# Mutating a minibinder against a DUF5615 family PIN-like protein

The target was a DUF5615 family PIN-like protein from Caldilineaceae.

Target sequence: MGPRFLLDEHVNPAIQRQLQRRSLDLMVRRVGETGAPPKGTPDPELLAWAETERFVLVSEDRSTLPDCLRARLDGGGHSYGILWIRPGTTVGRLIEELFLIWQVCEEDEFRDRGIYIPL

Starting binder sequence: RIISKEDLKKALEEVEKMIKKLEKELKEAGGEEAKKIEEYIKAFKKIRKKLKEMIENYEGIELEEVIEALEEAAGDAKESKQFLKLAWDLKLL

Folding the sequences together gives this model.
Amino acid sequence: MGPRFLLDEHVNPAIQRQLQRRSLDLMVRRVGETGAPPKGTPDPELLAWAETERFVLVSEDRSTLPDCLRARLDGGGHSYGILWIRPGTTVGRLIEELFLIWQVCEEDEFRDRGIYIPL
Amino acid sequence: RIISKEDLKKALEEVEKMIKKLEKELKEAGGEEAKKIEEYIKAFKKIRKKLKEMIENYEGIELEEVIEALEEAAGDAKESKQFLKLAWDLKLL
Repeated sequence: MGPRFLLDEHVNPAIQRQLQRRSLDLMVRRVGETGAPPKGTPDPELLAWAETERFVLVSEDRSTLPDCLRARLDGGGHSYGILWIRPGTTVGRLIEELFLIWQVCEEDEFRDRGIYIPL
Repeated sequence: RIISKEDLKKALEEVEKMIKKLEKELKEAGGEEAKKIEEYIKAFKKIRKKLKEMIENYEGIELEEVIEALEEAAGDAKESKQFLKLAWDLKLL
């Protein structure tokens, strides 16, 4: 099973739609949509929700998430990981990268770590 | 970016595992599926040979040169899930 993506509220909504059009089997949700955490959910709660629901978090915001992930791991918790979007990444490039990750990585590929994308 | 000899050895280990997995799957496959698996095994054996040559003759090599050489060895298999994963792992190293 490929990774399940939870997109940060600041990520362009077109990315979700385009990923879904490429494959019906690709799970992607956005913060703020029905069935996902509401906008403004604090980072610790967001990470906890993502672990429970088995989502890799895809984010442009690197302000507090790194510290929250570290605190979670120090406290014995876990994460399916965080994919940090490099500044300047185009919508098209991000769609291509996330689709590739879904195709070739296992659900737990990014366990307990963050990786900058695109590679 | 220069790929280390040790990272090439890690890639070689990954390729060996992929070949073993494909050989196992071949035992249970038939028809067109079996033919495709056989083609992938051939391709990954060529990839294995190429990696062994790079390791044996190691003088430093760019990541892009490694990927290009492996794509050539893979032929049509360069579009396979197995090859795409190998390339992804090399970029992470």

All structures and binding effects described here were predicted by a model, so none should be taken as an experimental result.

## Binder position 88 and its neighbours on helix 4

With Trp88→Val in place, the binder was predicted to outperform the starting design by a wide margin. The tryptophan, on the binder's fourth helix, had lain across target Ile101, Val104, Cys105, Phe110 and Leu119. Valine reached only Val104 and Leu119, while binder Leu92 traded its contact with target Leu119 for Phe110. This hydrophobic patch may accommodate a compact side chain more comfortably than a bulky indole, even though the indole touches more of it. The variant became the baseline, the best design so far and the parent of the next variant.

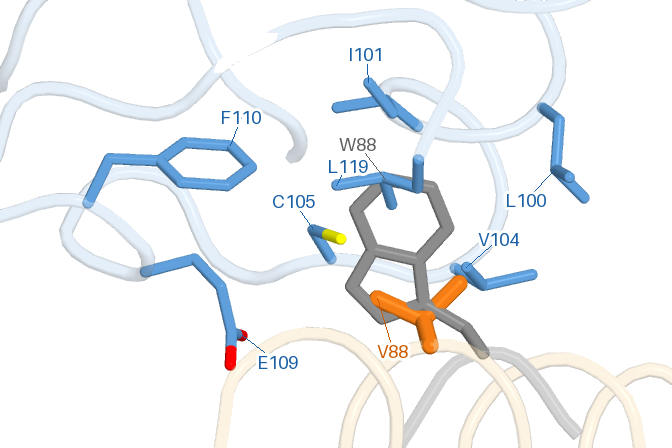
Trp88→Val, with the old side chain in gray, the new one in orange, and target residues including Val104, Phe110 and Leu119 in blue. Throughout, dashed lines are the polar contacts of just the one model drawn; the text counts only contacts that most of the models share.

In the Leu84→Met + Val88→Pro + Asp89→Gln + Lys91→Glu variant, the predicted interaction with the target was greatly weakened. The model could not place the binder reliably, leaving no new contacts to inspect. Proline is a reasonable suspect, since it would break the helix's backbone hydrogen bonding just where Val88 had met target Val104 and Leu119, but the other mutations could also have contributed.

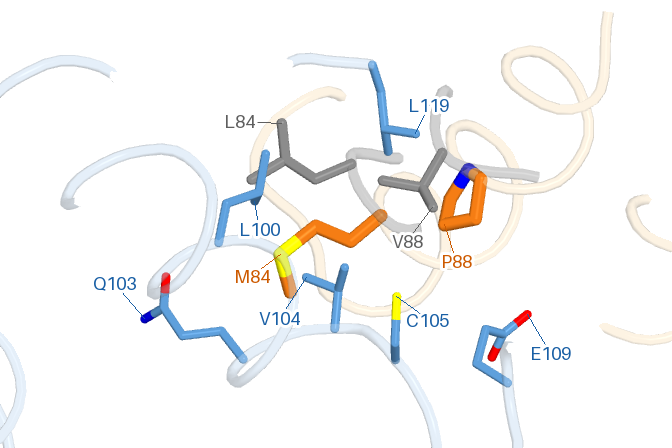
Val88→Pro and Leu84→Met, overlaid on the baseline pose near target Leu100, Val104 and Leu119.

Asp89→Phe was a large loss for predicted binding. Binder Asp89 had sat close to target Glu109, so removing its negative charge might have been expected to ease a repulsion. However, phenylalanine found no steady partner, and binder Lys85 lost its salt bridge to Glu109. That loss may have outweighed any electrostatic relief.

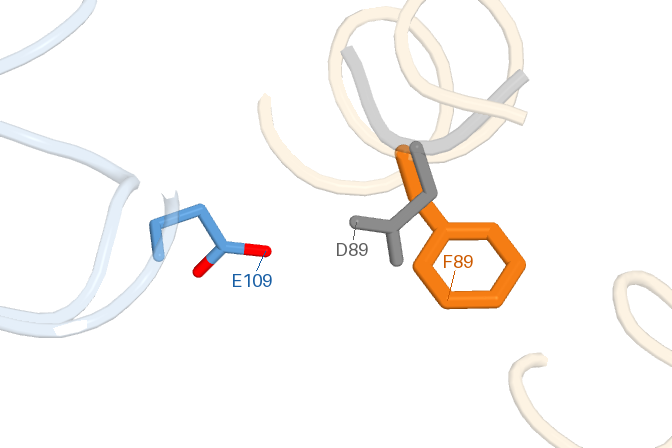
Asp89→Phe on the binder, shown with target Glu109.

## The end of helix 4 and target Leu119

The model suggested that Lys91→Tyr hindered recognition of the target. Tyrosine rested against target Leu119, as lysine had, and binder Lys81 and Leu84 even gained contacts around target Val104. Binder Leu92, however, came away from target Ile115. Either that lost packing or the missing positive charge could explain the decline.

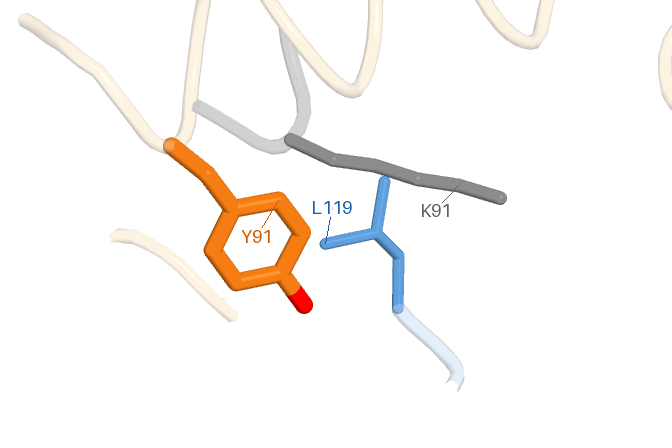
Lys91→Tyr beside target Leu119.

With Lys91→Met installed, the design was expected to be a far inferior binder. Methionine resembles the hydrocarbon stem of lysine and might have preserved the packing against target Leu119, yet no dependable binding arrangement emerged. This pointed to a role for the charge. Leu119 ends the target chain, so attraction to its terminal carboxylate is conceivable, although the baseline showed no such salt bridge.

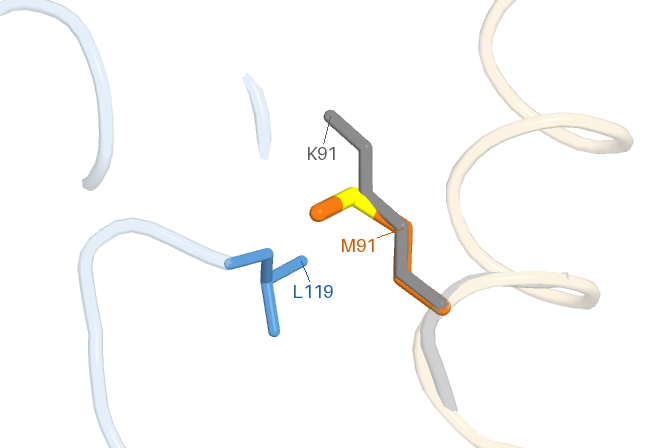
Lys91→Met, superimposed on the baseline pose next to target Leu119.

Carrying Lys81→Val + Asp89→His + Leu92→Trp, the binder fell far short of the baseline in the predictions. Its position on the target became uncertain. Binder Leu92 had nestled against target Phe110 and Ile115 while making a backbone hydrogen bond to Arg113. Tryptophan may have been too large for that arrangement, though its effect could not be separated from those at positions 81 and 89.

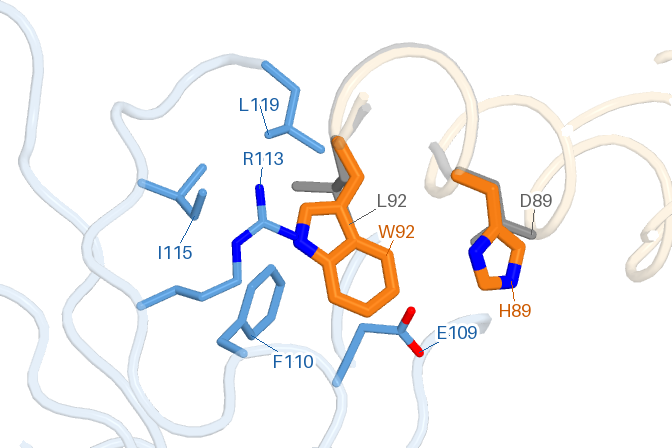
Leu92→Trp and Asp89→His, laid over the baseline pose near target Glu109, Phe110, Arg113 and Ile115.

In the Lys91→Arg variant, the modelled interaction was essentially preserved. Arginine lay against target Leu119 just as lysine had. Both offer a long stem with a positive tip, so their similar showing, set against tyrosine and methionine, supported the idea that charge mattered here. The baseline kept Lys91.

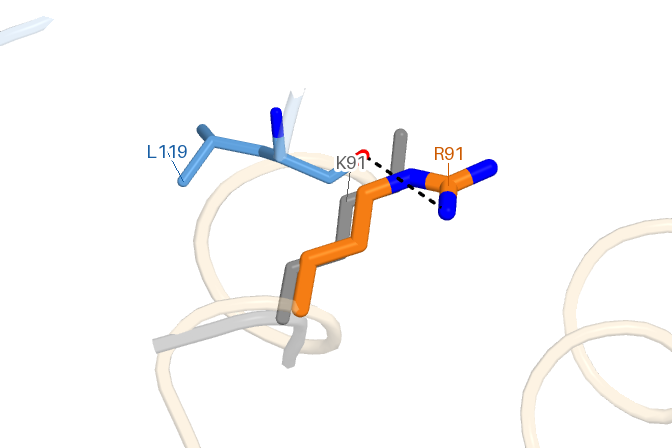
Lys91→Arg alongside target Leu119.

Lys85→Arg + Val88→Ile + Lys91→Met came out as a loss for computed binding. The binder shifted on the target, and its Lys81 and Leu84 picked up contacts around target Val104. Arg85 kept the salt bridge to target Glu109 and hydrogen-bonded to the Val104 backbone, in place of lysine's packing there. Ile88 touched target Cys105 instead of Val104, and both it and Met91 contacted Leu119. The drop was smaller than with Lys91→Met alone, suggesting that the accompanying mutations partly compensated.

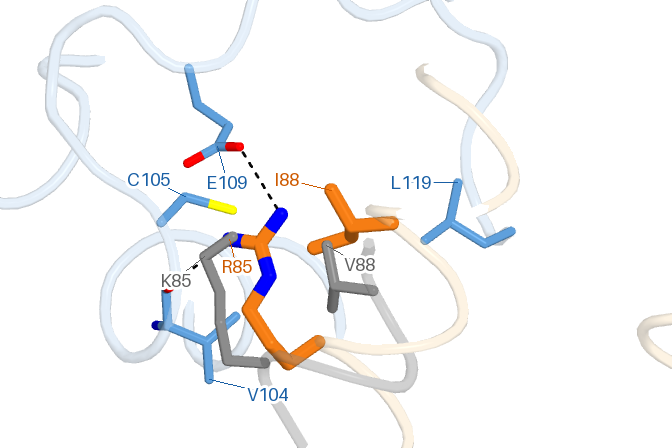
Val88→Ile and Lys85→Arg with target Val104, Cys105, Glu109 and Leu119.

According to the model, Asp89→His + Lys91→Thr + Leu92→Tyr severely hindered recognition. No trustworthy complex was obtained, so the explanation rests on chemistry alone. Threonine removed the long, charged side chain beside target Leu119, while tyrosine put a larger, more polar group where leucine had met target Phe110 and Ile115. Either could have been costly, as could the histidine.

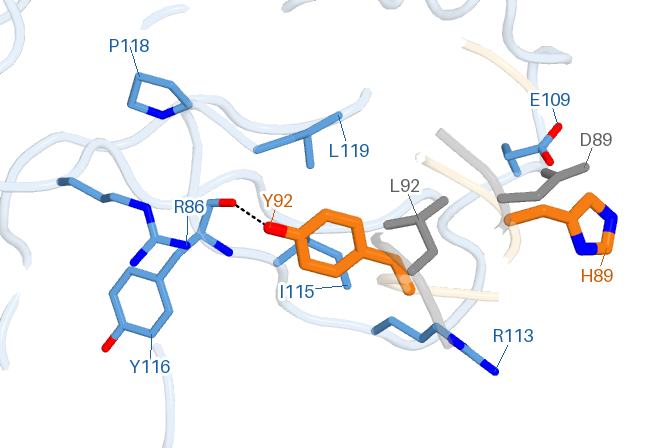
Leu92→Tyr and Asp89→His, with target residues including Glu109, Arg113, Ile115 and Tyr116.

## Around target Val104 and Glu109, and the binder's first helix

With Lys5→Arg + Lys85→Arg + Asp89→Val installed, the design was predicted to be a superior binder. Arg85 retained lysine's packing against target Val104 and its salt bridge to Glu109, and added a hydrogen bond to the Val104 backbone. Arginine's broad guanidinium group is well suited to serving several acceptors at once. Val89 made no steady contact but removed the negative charge near Glu109, and binder Lys81 gained packing against Val104 and a hydrogen bond to the target Gln103 backbone.

Arg5, on helix 1, did not engage the target. The helix 4 mutations were therefore the likelier contributors, although none was tested alone. All three were carried into the new baseline.

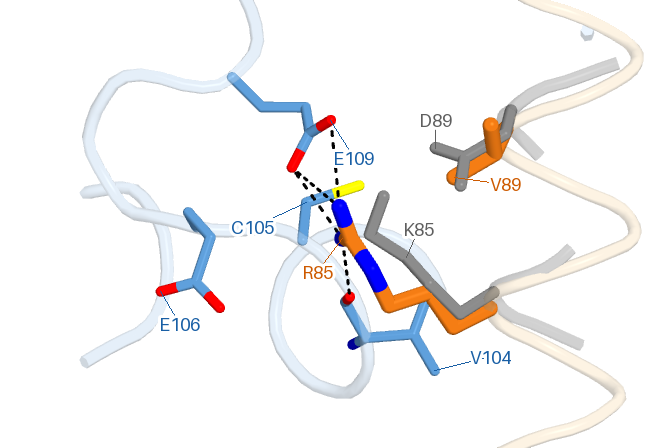
Lys85→Arg and Asp89→Val near target Val104, Cys105, Glu106 and Glu109.

With Glu28→Lys in place, the binder roughly matched the baseline in predicted binding. Neither side chain at this helix 1 position made lasting contact with the target, which probably explains why even a charge reversal mattered so little. The mutation was not kept.

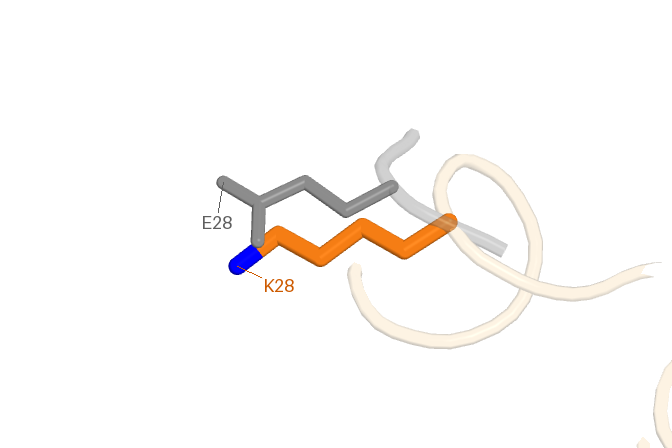
Glu28→Lys, with no target residue close enough to be drawn.

In the Lys81→Ser + Leu84→Phe + Val88→Ile variant, the computed interaction was much weaker. Where Leu84 had touched only target Leu100, phenylalanine also spread over Glu97, Ile101, Val104 and Leu119, and binder Leu92 gained contacts too. But the short Ser81 lost the hydrogen bond to target Gln103 and merely grazed the surface, while Ile88 gave up target Leu100 and Val104 for Cys105. As with Trp88, a wider footprint did not mean a better design, perhaps because the extra bulk changed how the helix sat.

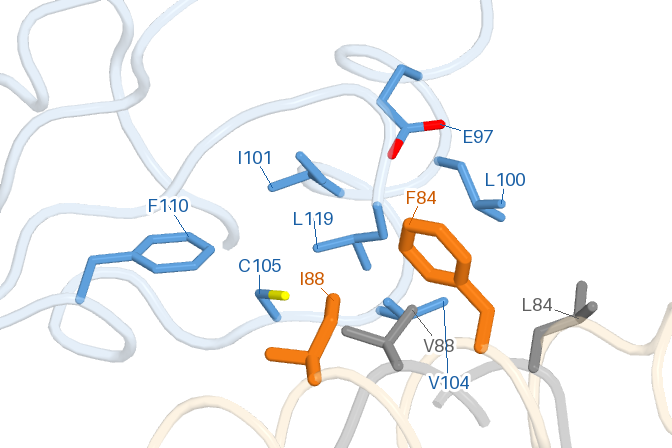
Val88→Ile and Leu84→Phe, with target residues including Leu100, Val104, Cys105 and Leu119.

Lys81→Arg + Arg85→Glu + Lys91→Arg + Leu92→Phe was a heavy loss for modelled binding. The binder had no well-defined placement. Glutamate at 85 replaced the salt-bridge partner of target Glu109 with a like charge, an obvious possible cause. Lys91→Arg had been neutral on its own earlier, but the mutations at 81 and 92 could have shared the blame.

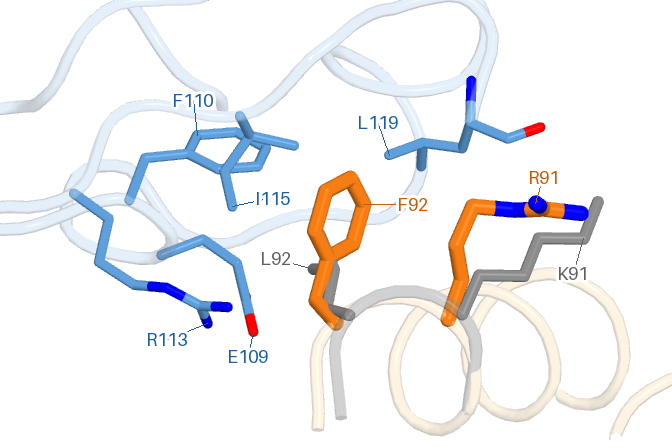
Leu92→Phe and Lys91→Arg, overlaid on the baseline pose by target Phe110, Ile115 and Leu119.

The model indicated that Arg85→Tyr + Lys91→Met + Leu92→Glu strongly impaired recognition. It again failed to settle on a complex, and each mutation had a plausible cost. Tyrosine could not form a salt bridge with target Glu109, methionine at 91 had already fared badly alone, and glutamate brought a charge to the nonpolar surface of target Phe110 and Ile115.

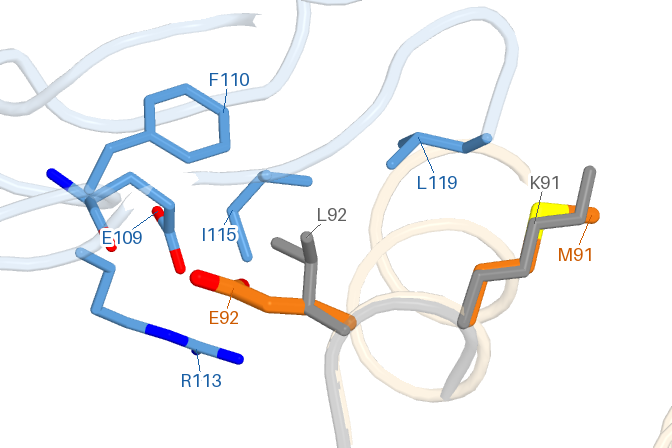
Leu92→Glu and Lys91→Met, superimposed on the baseline pose with target Phe110, Arg113, Ile115 and Leu119.

With Asp7→Asn + Lys81→Arg + Arg85→Lys installed, the design was expected to be a much poorer binder. Lys85 reproduced arginine's interactions with target Val104 and Glu109. Arg81 kept the hydrogen bond to the target Gln103 backbone, though it no longer leaned on Val104, and binder position 7 stayed out of contact on helix 1. These small differences did not explain so large a drop.

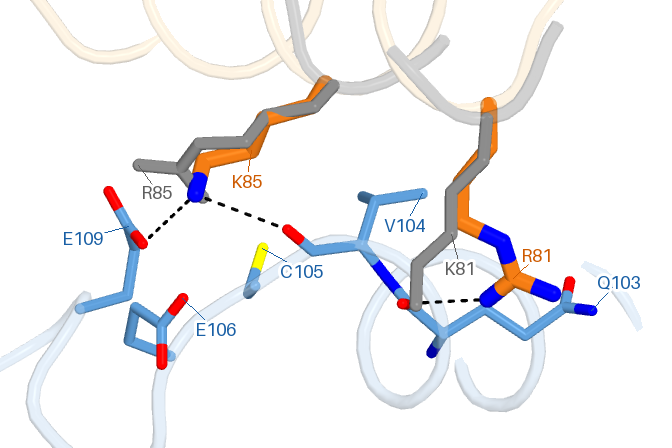
Arg85→Lys and Lys81→Arg near target Gln103, Val104 and Glu109.

## The edge by target Leu100 and the supporting scaffold

With Glu38→Lys + Lys78→Ala + Leu84→Lys + Ala87→Val in place, the binder was predicted to outperform the baseline. Lys84 touched target Leu100 as leucine had, presumably using its hydrocarbon stem while leaving the charged tip in solvent. Binder positions 38 (helix 2), 78 (a loop) and 87 (helix 4) had no steady target contact before or after, and binder Lys81 lost its interactions with target Gln103 and Val104.

The contacts therefore did not account for the gain, which might have come from overall charge or from the binder's internal packing. The four mutations went forward together as the baseline.

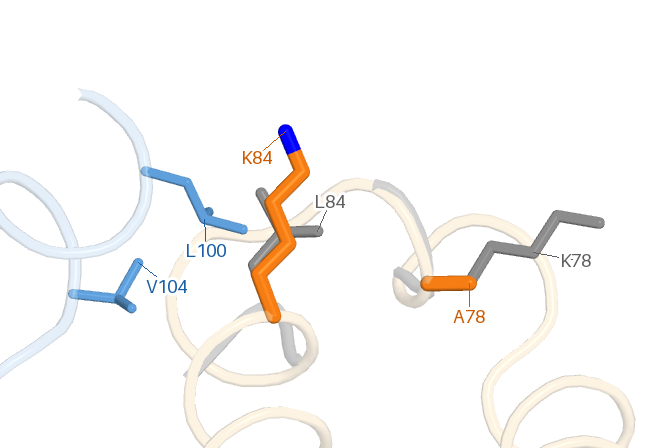
Leu84→Lys and Lys78→Ala, shown with target Leu100 and Val104.

Lys84→Leu + Arg85→Asp + Val88→Ile + Leu92→Phe was a major loss for predicted binding. No reliable docking geometry was found. Leucine at 84 had served in earlier baselines, so suspicion fell mainly on the rest. Aspartate put a negative charge opposite target Glu109, while isoleucine and phenylalanine enlarged side chains that had fitted against target Val104 and Phe110, respectively.

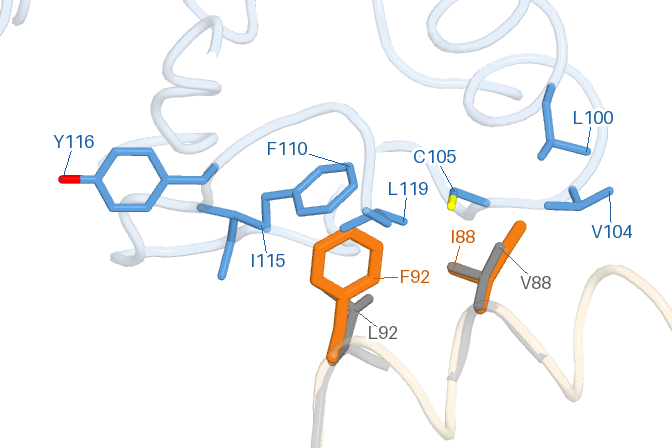
Leu92→Phe and Val88→Ile, laid over the baseline pose near target Val104, Phe110, Ile115 and Leu119.

In the Glu39→Lys + Ile67→Leu + Arg85→Lys + Val88→Trp variant, the modelled interaction was sharply weakened. The complex was too uncertain for its contacts to be read. Binder positions 39 and 67, on helices 2 and 3, had not engaged the target, whereas the other mutations restored starting residues facing target Val104. Given the large benefit of Trp88→Val alone, the returning tryptophan was the likeliest cause, though not necessarily the only one.

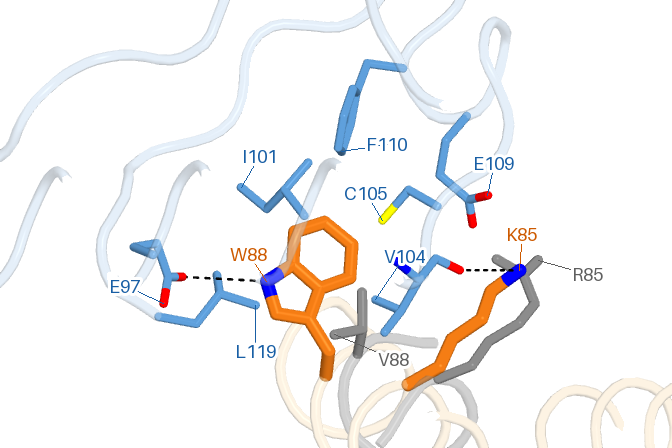
Val88→Trp and Arg85→Lys, with target residues including Ile101, Val104, Glu109 and Phe110.

## The interface as a whole

The best design overall carried Lys5→Arg + Glu38→Lys + Lys78→Ala + Leu84→Lys + Lys85→Arg + Ala87→Val + Trp88→Val + Asp89→Val. It was predicted to bind far better than the starting design, and its interface was modelled with confidence.

Final binder sequence: RIISREDLKKALEEVEKMIKKLEKELKEAGGEEAKKIKEYIKAFKKIRKKLKEMIENYEGIELEEVIEALEEAAGDAAESKQFKRLVVVLKLL

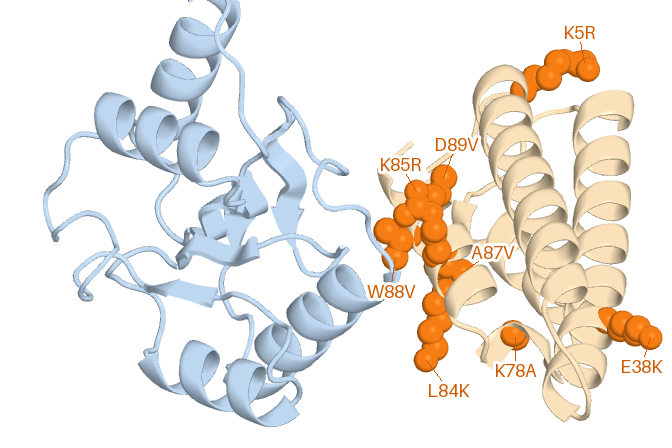
The whole final complex, with the target in pale blue, the binder in pale orange, and side chains that differ from the start as orange spheres.

The predictions favored an interface carried by binder positions 84, 85, 88, 91 and 92, along one face of helix 4. The clearest preferences, both from single mutations, were for a compact hydrophobic valine at 88, against target Val104 and Leu119, and for lysine or arginine at 91, beside Leu119.

The combined mutations gave less direct evidence. They favored arginine at 85, reaching target Glu109 and the Val104 backbone, and leucine at 92, lying against target Phe110 and Ile115 with a backbone hydrogen bond to Arg113. At 84, the aliphatic portion of lysine or leucine sufficed to meet target Leu100. At the neighbouring position 89, a small neutral valine was part of an improved design, whereas phenylalanine alone did badly.

The predictions argued against tryptophan at 88 and against losing the positive charge at 91. Acidic residues at 85, isoleucine or proline at 88, and aromatic or acidic residues at 92 also appeared only in poorer variants, though always alongside other mutations. Overall, the model preferred modest aliphatic side chains flanked by positive charges to larger rings, even where the rings touched more of the target.